# Mutating a nanobody against a NIPSNAP family protein

The target was a NIPSNAP family protein from Rhodobacterales: MLTCIIQYQIAHHKRAQFQTYARMWGEAIPRNGAELRGYFAPHEGSATLGYGIYDIPSLAEYEAYRARLAQDPLARAAFDLARDEQLLIREDRTFLHRIDRA

The starting binder was a nanobody (VHH) of 122 residues: QVQLQESGGGLVQAGDSLRLSCTTSGSLLFFDAIGWFRQAPGEEREFGASITFFGSRYYADSVKGRFTISRDNAKNTVYLQMNSLKAEDTAVYYCAAHEFFGGVISARLSYWGQGTQVTVSS

Folding the sequences together gives this model.
Amino acid sequence: MLTCIIQYQIAHHKRAQFQTYARMWGEAIPRNGAELRGYFAPHEGSATLGYGIYDIPSLAEYEAYRARLAQDPLARAAFDLARDEQLLIREDRTFLHRIDRA
Amino acid sequence: QVQLQESGGGLVQAGDSLRLSCTTSGSLLFFDAIGWFRQAPGEEREFGASITFFGSRYYADSVKGRFTISRDNAKNTVYLQMNSLKAEDTAVYYCAAHEFFGGVISARLSYWGQGTQVTVSS
Repeated sequence: MLTCIIQYQIAHHKRAQFQTYARMWGEAIPRNGAELRGYFAPHEGSATLGYGIYDIPSLAEYEAYRARLAQDPLARAAFDLARDEQLLIREDRTFLHRIDRA
Repeated sequence: QVQLQESGGGLVQAGDSLRLSCTTSGSLLFFDAIGWFRQAPGEEREFGASITFFGSRYYADSVKGRFTISRDNAKNTVYLQMNSLKAEDTAVYYCAAHEFFGGVISARLSYWGQGTQVTVSS
């Protein structure tokens, strides 16, 4: 089981658009087979740091997930929103394995 | 890590066509964008064409209408079809990709191929 953490740097004045973007991914991620843990927007501290977090069994399943996303109009719409509104300065995607508690 | 390998370069005459290929060591599905840059002798690299994960295509003004980017996900390959070649298209052509794409504003290409030479004679 892997956890994918996407760290976003949200463009200045684009927090409302990021909420729309996050809600679109909140629907698209689980309907394409990943287990959404959540989307997180700035509350205190950084004004531009956001996160999207989901679980997926392996990188092989991640490839299959991406193949399904390529056919999902909602995922396309989310990608297009980010591009057309220039809402993200940066996006860093990292795959982690959880260290279990004993 | 991800490797990009260009092929299909060569010497051609003005007006000819040529197709470049860029094969990746991993799935194209991992990239949010992949495309082509070129560098003529004594000049800086310039953007040529790109294709996004969802298939949107972008071209530099100097190549619009003559160059077409496409991909084959099953072969992990991106193509640049270059038609109506001109002497000013002479350059080393580089394939480049961004594994993580933070939107259009600040995305930088993270992986580069070694380049393939295209020479267009008059």

The site combined a helical surface, including target Y62, E63, R66, A70, R76, F79 and R83, with a strand carrying target E91 and R93. The nanobody's CDR1 loop lay around target E63 and R66, CDR2 covered the stretch from R66 to R83, and CDR3 reached the strand.

Residues are numbered sequentially along each chain, without an antibody numbering scheme, and belong to the binder unless marked as the target's. All structures and changes in binding were computed, and none was measured. Each variant was compared with its parent, the best design up to that point.

## F100W + F101W

In CDR3, F100 rested against target R93, while F101 grazed target E91. The variant ranked level with the parent, which was retained. W100 added target F95, and W101 brushed target W25, E91 and R93, so the larger rings reached more surface without an evident benefit.

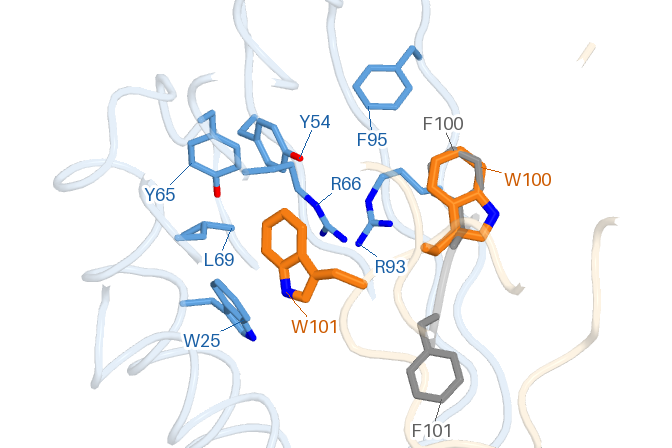
F100W + F101W, with old side chains in gray, new ones in orange and target residues, including W25, R93 and F95, in blue. Each close-up shows one of several predicted models, with close polar atoms joined by dashes; the text counts only contacts that most of the models share.

## F53M + F101H

F53 in CDR2 lay against target R66, L69 and A70, and F101 in CDR3 had only its light contact with target E91. The ranking hardly moved, and neither mutation was kept. In a shifted pose, M53 covered the same patch, suggesting that a flexible hydrophobic chain could stand in for the ring. H101 met target W25 and E91, with hydrogen bonds to target R93 and, through backbone, E91.

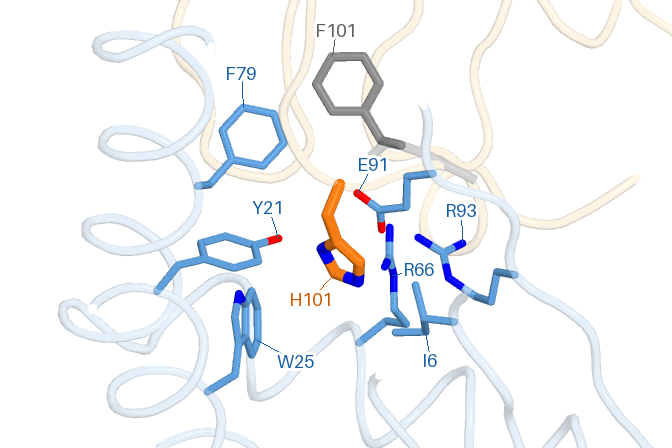
F101H among target W25, E91 and R93.

## F53H + G102I

This variant changed F53, on target R66, L69 and A70, together with G102, a CDR3 residue with no stable contact. It ranked far lower, and no reliable bound arrangement emerged. Histidine may have been too polar for that patch, or branched isoleucine may have prevented a loop shape that glycine allowed.

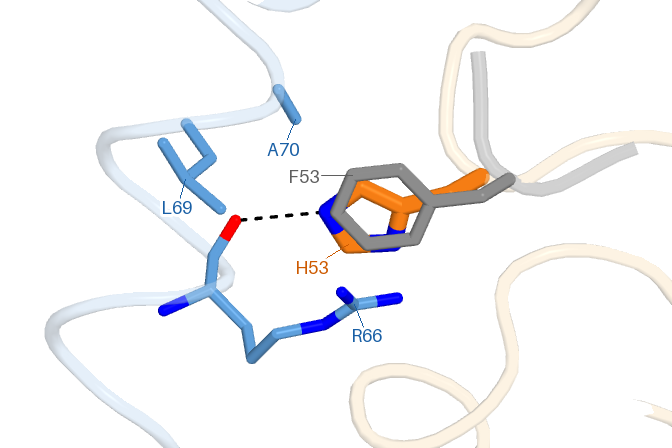
F53H beside target R66, L69 and A70.

## I105M + S110G

Neither I105 nor S110, both in CDR3, touched the target consistently. The variant outperformed its parent in silico, and both mutations were carried forward. The new residues made no lasting contact either, but the pose shifted, and F100 left target R93 for target L88, I89 and R90. Removing a branched side chain and adding a glycine may have let the loop settle differently, although the two effects could not be separated.

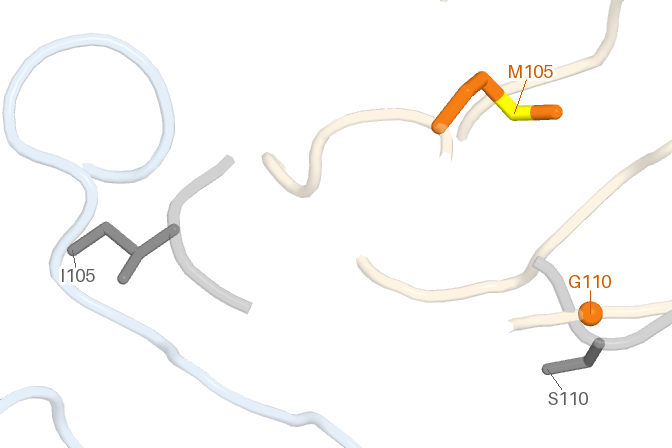
I105M + S110G, with no target residue near enough to be drawn.

## L29F + Y58N

L29 in CDR1 touched target A67 and made a backbone hydrogen bond to target R66. Y58 in CDR2 lay against target R83 and hydrogen-bonded to it. The pair ranked far below the parent. F29 preserved the old contacts, but N58 lost hold of the target, and the backbone bond from G103 to target R83 disappeared. Asparagine was probably too short to replace tyrosine there.

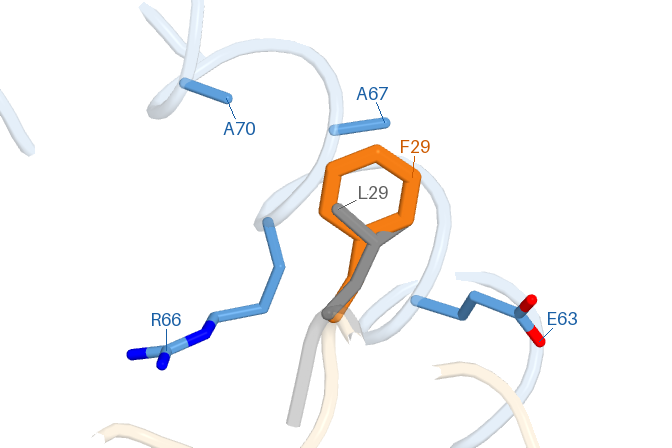
L29F near target E63, R66, A67 and A70.

## F53R + Y58R

Arginine replaced both F53, which covered target R66, L69 and A70, and Y58, the partner of target R83. This variant underperformed severely in silico and could not be placed with confidence. Each mutation put positive charge beside a target arginine, making repulsion a plausible cause, along with the loss of aromatic packing.

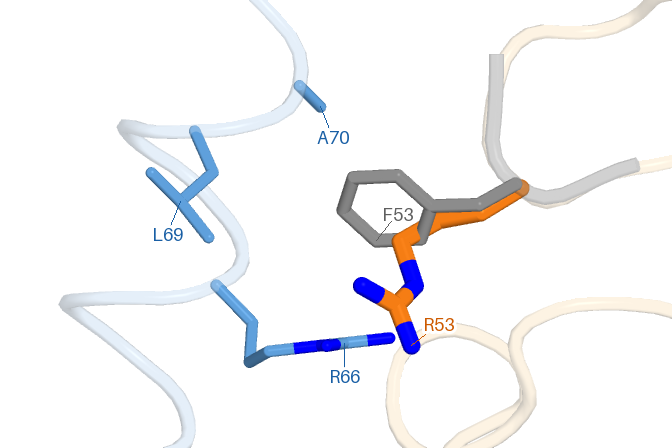
F53R with target R66, L69 and A70.

## F54N + S56G

In CDR2, F54 nestled among target A70, A75, R76 and F79, with a backbone hydrogen bond to R76. S56 also hydrogen-bonded to that arginine. The variant ranked much lower, and its pose was uncertain. A small polar asparagine would fill this largely nonpolar patch poorly, while glycine removed the serine hydroxyl and may have loosened the loop.

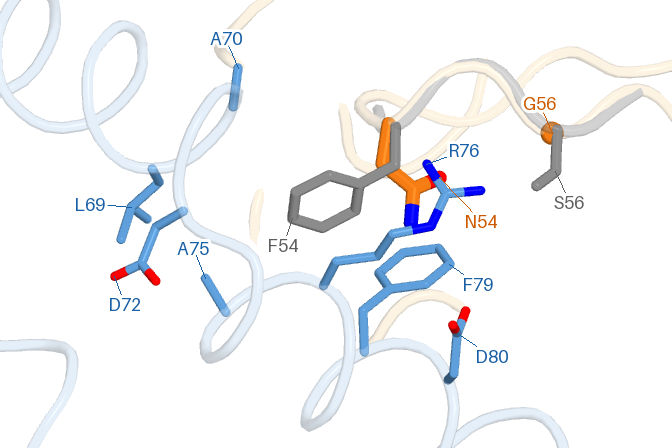
F54N + S56G among target A70, A75, R76 and F79.

## F30A + E99L

F30 in CDR1 leaned on target Y62 and E63, whereas E99 in CDR3 only skimmed target E91 and R93. The result ranked far beneath the parent. L99 made a backbone hydrogen bond to target R93, but A30 merely grazed target R66. Contacts from S27, F100 and G103 to target E63, L88 and R83, respectively, were also lost. The F30 ring may have helped seat the whole binder.

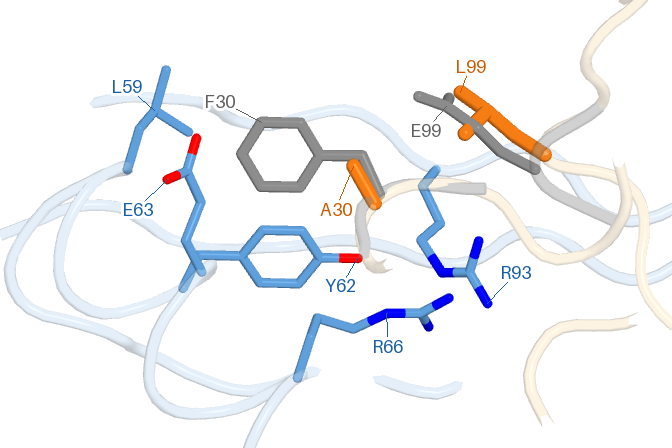
F30A + E99L near target Y62, E63, R66 and R93.

## F31Y + T52L

F31 in CDR1 made glancing contact with target R66, and T52 in CDR2 sat against target F79. In silico, the variant underperformed by a wide margin, leaving no dependable pose to inspect. Leucine may have crowded target F79, or the added hydroxyl at position 31 may have disturbed CDR1.

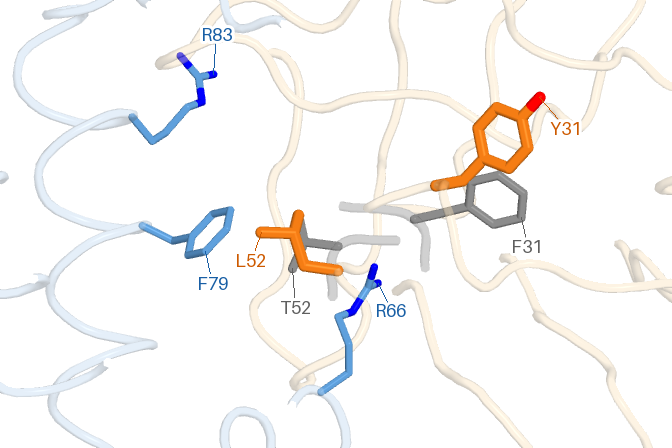
F31Y + T52L with target R66, F79 and R83.

## F30K + F54Y

Both positions faced the helices, F30 at target Y62 and E63, and F54 at target A70, A75, R76 and F79. The variant ranked far lower. K30 only brushed target R66 and R93, whose charges would tend to repel it. Y54 lost target A75 and the backbone bond to target R76, and G103 lost its bond to target R83. Even an extra hydroxyl may have fitted poorly at position 54, though lysine alone could have explained the drop.

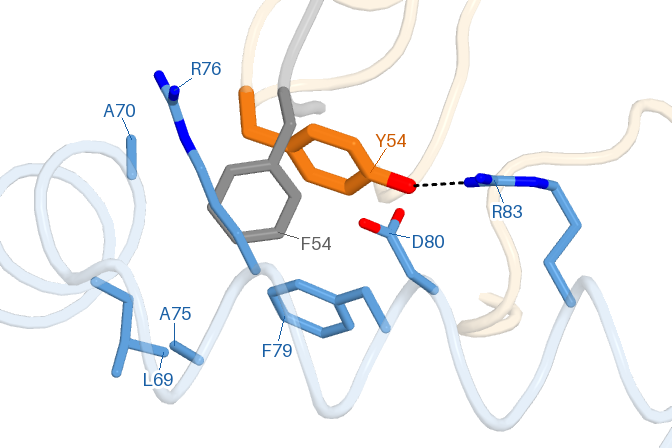
F54Y among target A70, A75, R76 and F79.

## F30Y + F100N

F30 contacted target Y62 and E63, while F100 stretched along target L88, I89, R90 and E91. The variant roughly tied with the parent and was not adopted. Y30 kept both contacts, consistent with a need for an aromatic ring, and D32 gained contact with target F79. N100 retained only target E91, so the broad packing of F100 was apparently dispensable or compensated for.

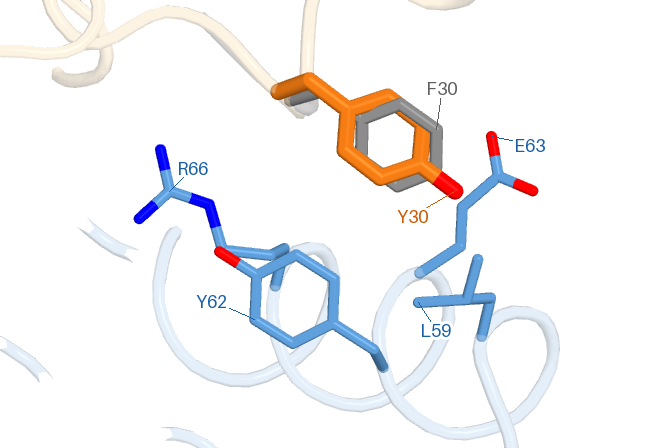
F30Y beside target L59, Y62, E63 and R66.

## F31K + F100W

F31 lightly touched target R66, and F100 covered target L88 through E91. Changing both ranked the design far lower, with no trustworthy pose. Tryptophan had been tolerated at position 100, though before the parent's pose shifted. Since both variants at position 31 fared badly, F31 may have supported the shape of CDR1 despite its slight contact.

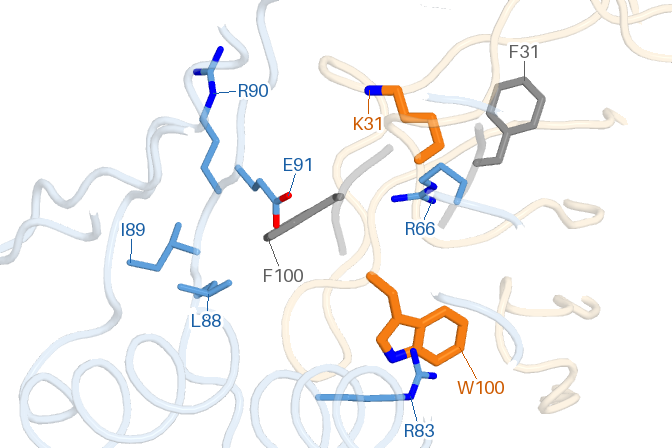
F31K + F100W with target R66, L88, I89, R90 and E91.

## F54L + F101S

F54 occupied the patch spanning target A70 to F79. In this parent, F101 lay against target W25 and F79 and made a backbone hydrogen bond to target E91. The variant underperformed in silico. S101 gave up target W25 but added hydrogen bonds to target Y21 and E91. Like tyrosine before it, L54 lost target A75 and the backbone bond to target R76. The new polar bonds may not have repaid the lost aromatic packing.

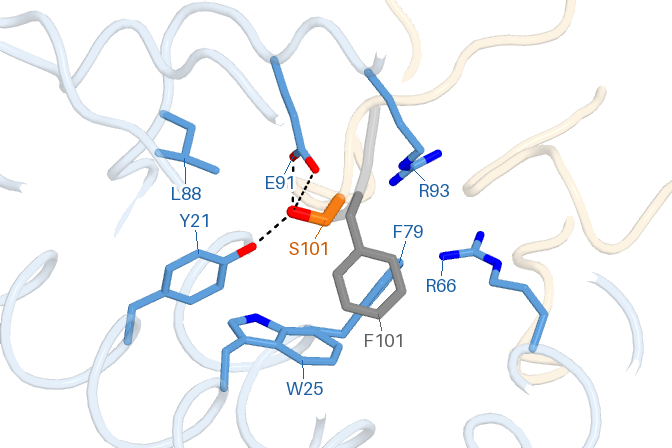
F101S among target Y21, W25, F79 and E91.

## F30L + F100K

These mutations removed the rings of F30, on target Y62 and E63, and F100, on target L88 through E91. The variant ranked lower than its parent. L30 kept both partners, K100 held only target E91, and F101 came away from target W25 and F79. Asparagine had shed the same contacts at position 100 without a net cost, so the displaced F101 or the smaller residue at 30 seemed likelier causes.

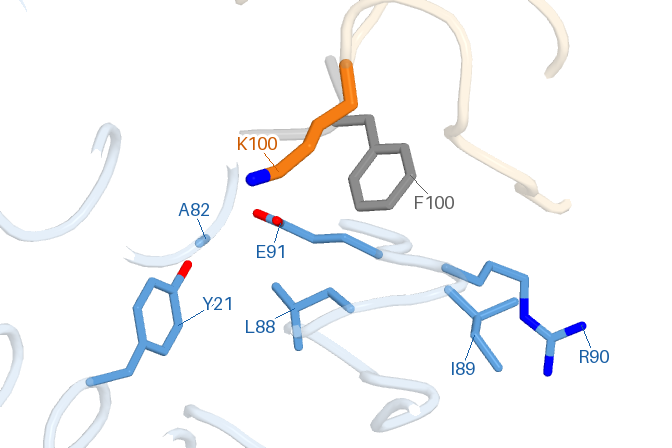
F100K alongside target L88, I89, R90 and E91.

## S27N + G103P

S27 in CDR1 hydrogen-bonded to target E63, and G103 in CDR3 made a backbone bond to target R83. Together the mutations underperformed heavily in silico. N27 scarcely reached target E63, and P103 touched target R83 without bonding. F100 lost target L88 and I89, and F101 lost its backbone bond to target E91. Proline restricts the backbone and lacks an amide hydrogen, so it may have distorted CDR3.

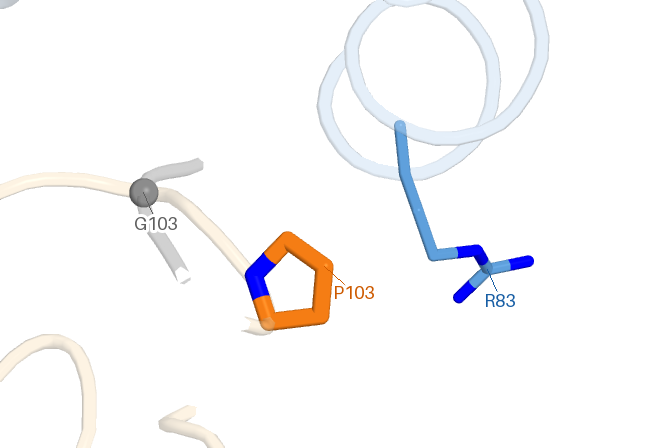
G103P next to target R83.

## S27L + G102L

Leucine replaced S27, the hydrogen-bond partner of target E63, and G102, which skimmed target F79, A82 and R83. The design ranked much lower, and its placement was unresolved. A leucine side chain could not supply the serine's bond, and at position 102 it may have been too bulky, as isoleucine may have been earlier.

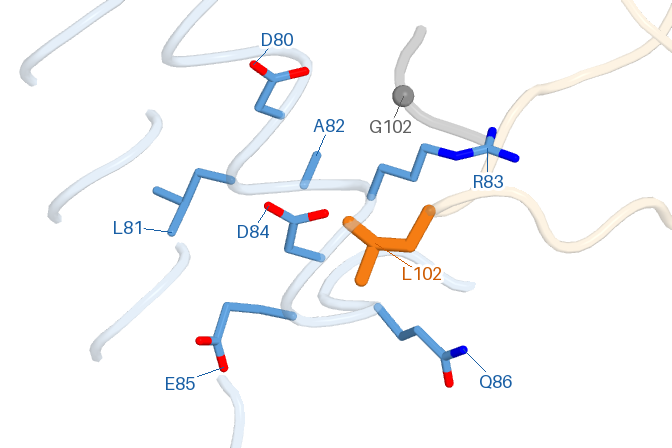
G102L near target A82, R83 and Q86.

## D32P + Y58M

D32 in CDR1 formed salt bridges with target R66 and R93, despite lying near the like charge of target E91. Y58 packed and hydrogen-bonded against target R83. This variant ranked far below the parent and yielded no convincing pose. Proline removed the negative charge and methionine the hydroxyl-bearing ring, probably depriving these arginines of their partners.

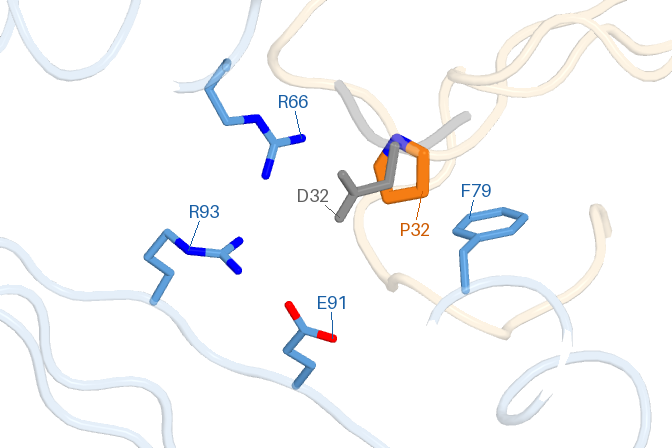
D32P among target R66, F79, E91 and R93.

## H98Q + R108D

H98 and R108 lay in CDR3 without any persistent target contact. The variant ranked higher and became the parent. Q98 and D108 also stayed off the target, while D32 gained contact with target F79 and F101 lost target W25. These contacts did not explain the improvement. A less positive binder may have suited the arginine-rich site, or the loop's preferred shape may have changed.

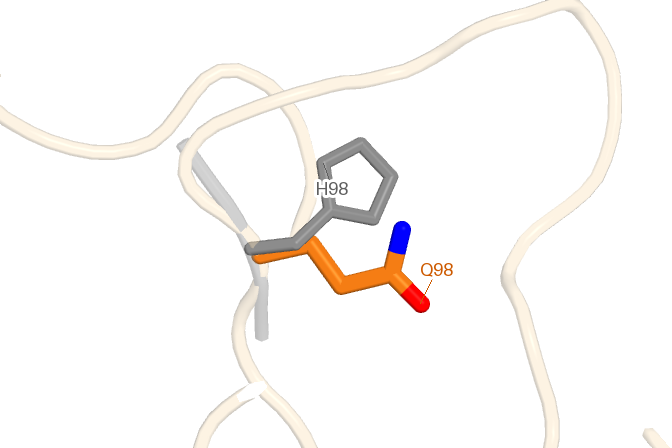
H98Q, with no target residue close enough to appear.

## G102S + L109G

In CDR3, G102 now made a backbone hydrogen bond to target Q86, and L109 grazed target R90. The ranking was essentially unchanged, so the parent stayed. S102 only brushed target L88, and G109 had no stable contact. Neither old contact seemed essential, and position 102 apparently had room for a small side chain.

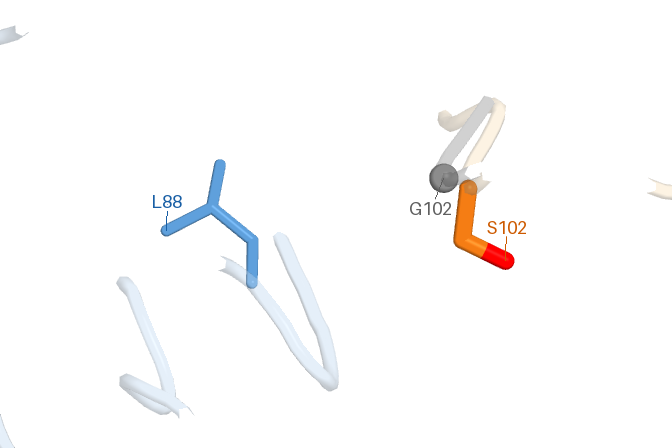
G102S beside target L88.

## I105M + S110G + H98Q + R108D

The best design overall carried these four mutations: QVQLQESGGGLVQAGDSLRLSCTTSGSLLFFDAIGWFRQAPGEEREFGASITFFGSRYYADSVKGRFTISRDNAKNTVYLQMNSLKAEDTAVYYCAAQEFFGGVMSADLGYWGQGTQVTVSS

It ranked far higher than the starting nanobody, and its interface was predicted with moderate confidence. All four mutations lay in CDR3 and none steadily touched the target, so the predicted gain in binding was probably indirect.

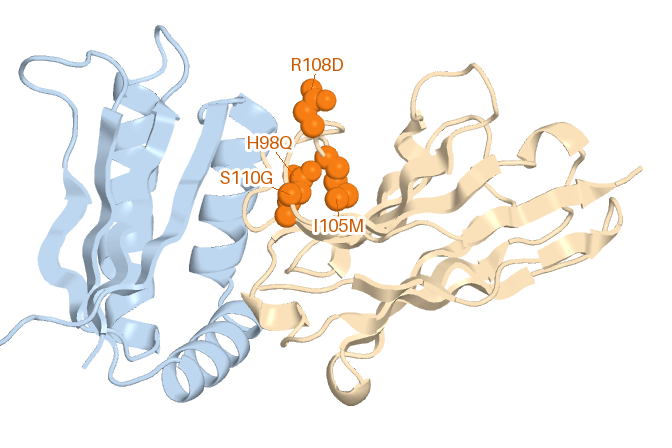
The final complex, with the target in pale blue, the binder in pale orange and side chains that differ from the start as orange spheres.

## What this target wants from a binder

The predictions favored aromatic and hydrophobic packing on the helices: phenylalanine or tyrosine at position 30 against target Y62 and E63, phenylalanine or methionine at 53 against target R66, L69 and A70, and phenylalanine at 54 reaching target A75, R76 and F79. Around these, they favored matched polar partners, with S27 for target E63, D32 for target R66 and R93, and Y58 for target R83. F31 and the small T52 also appeared worth preserving.

CDR3 finished with F100 along target L88 through E91, F101 on target F79 and R83, and backbone bonds from E99 and G102 to target R93 and Q86, respectively. Its rings tolerated some substitutions, but the gains came from noncontacting positions, possibly through loop shape or reduced positive charge.

The predictions disfavored new positive charges near the target's arginines, polar replacements at 53 or 54, loss of the ring at 30, bulky residues at 102, and proline at 32 or 103. Because every variant carried two mutations, each of these single-position preferences remains an inference.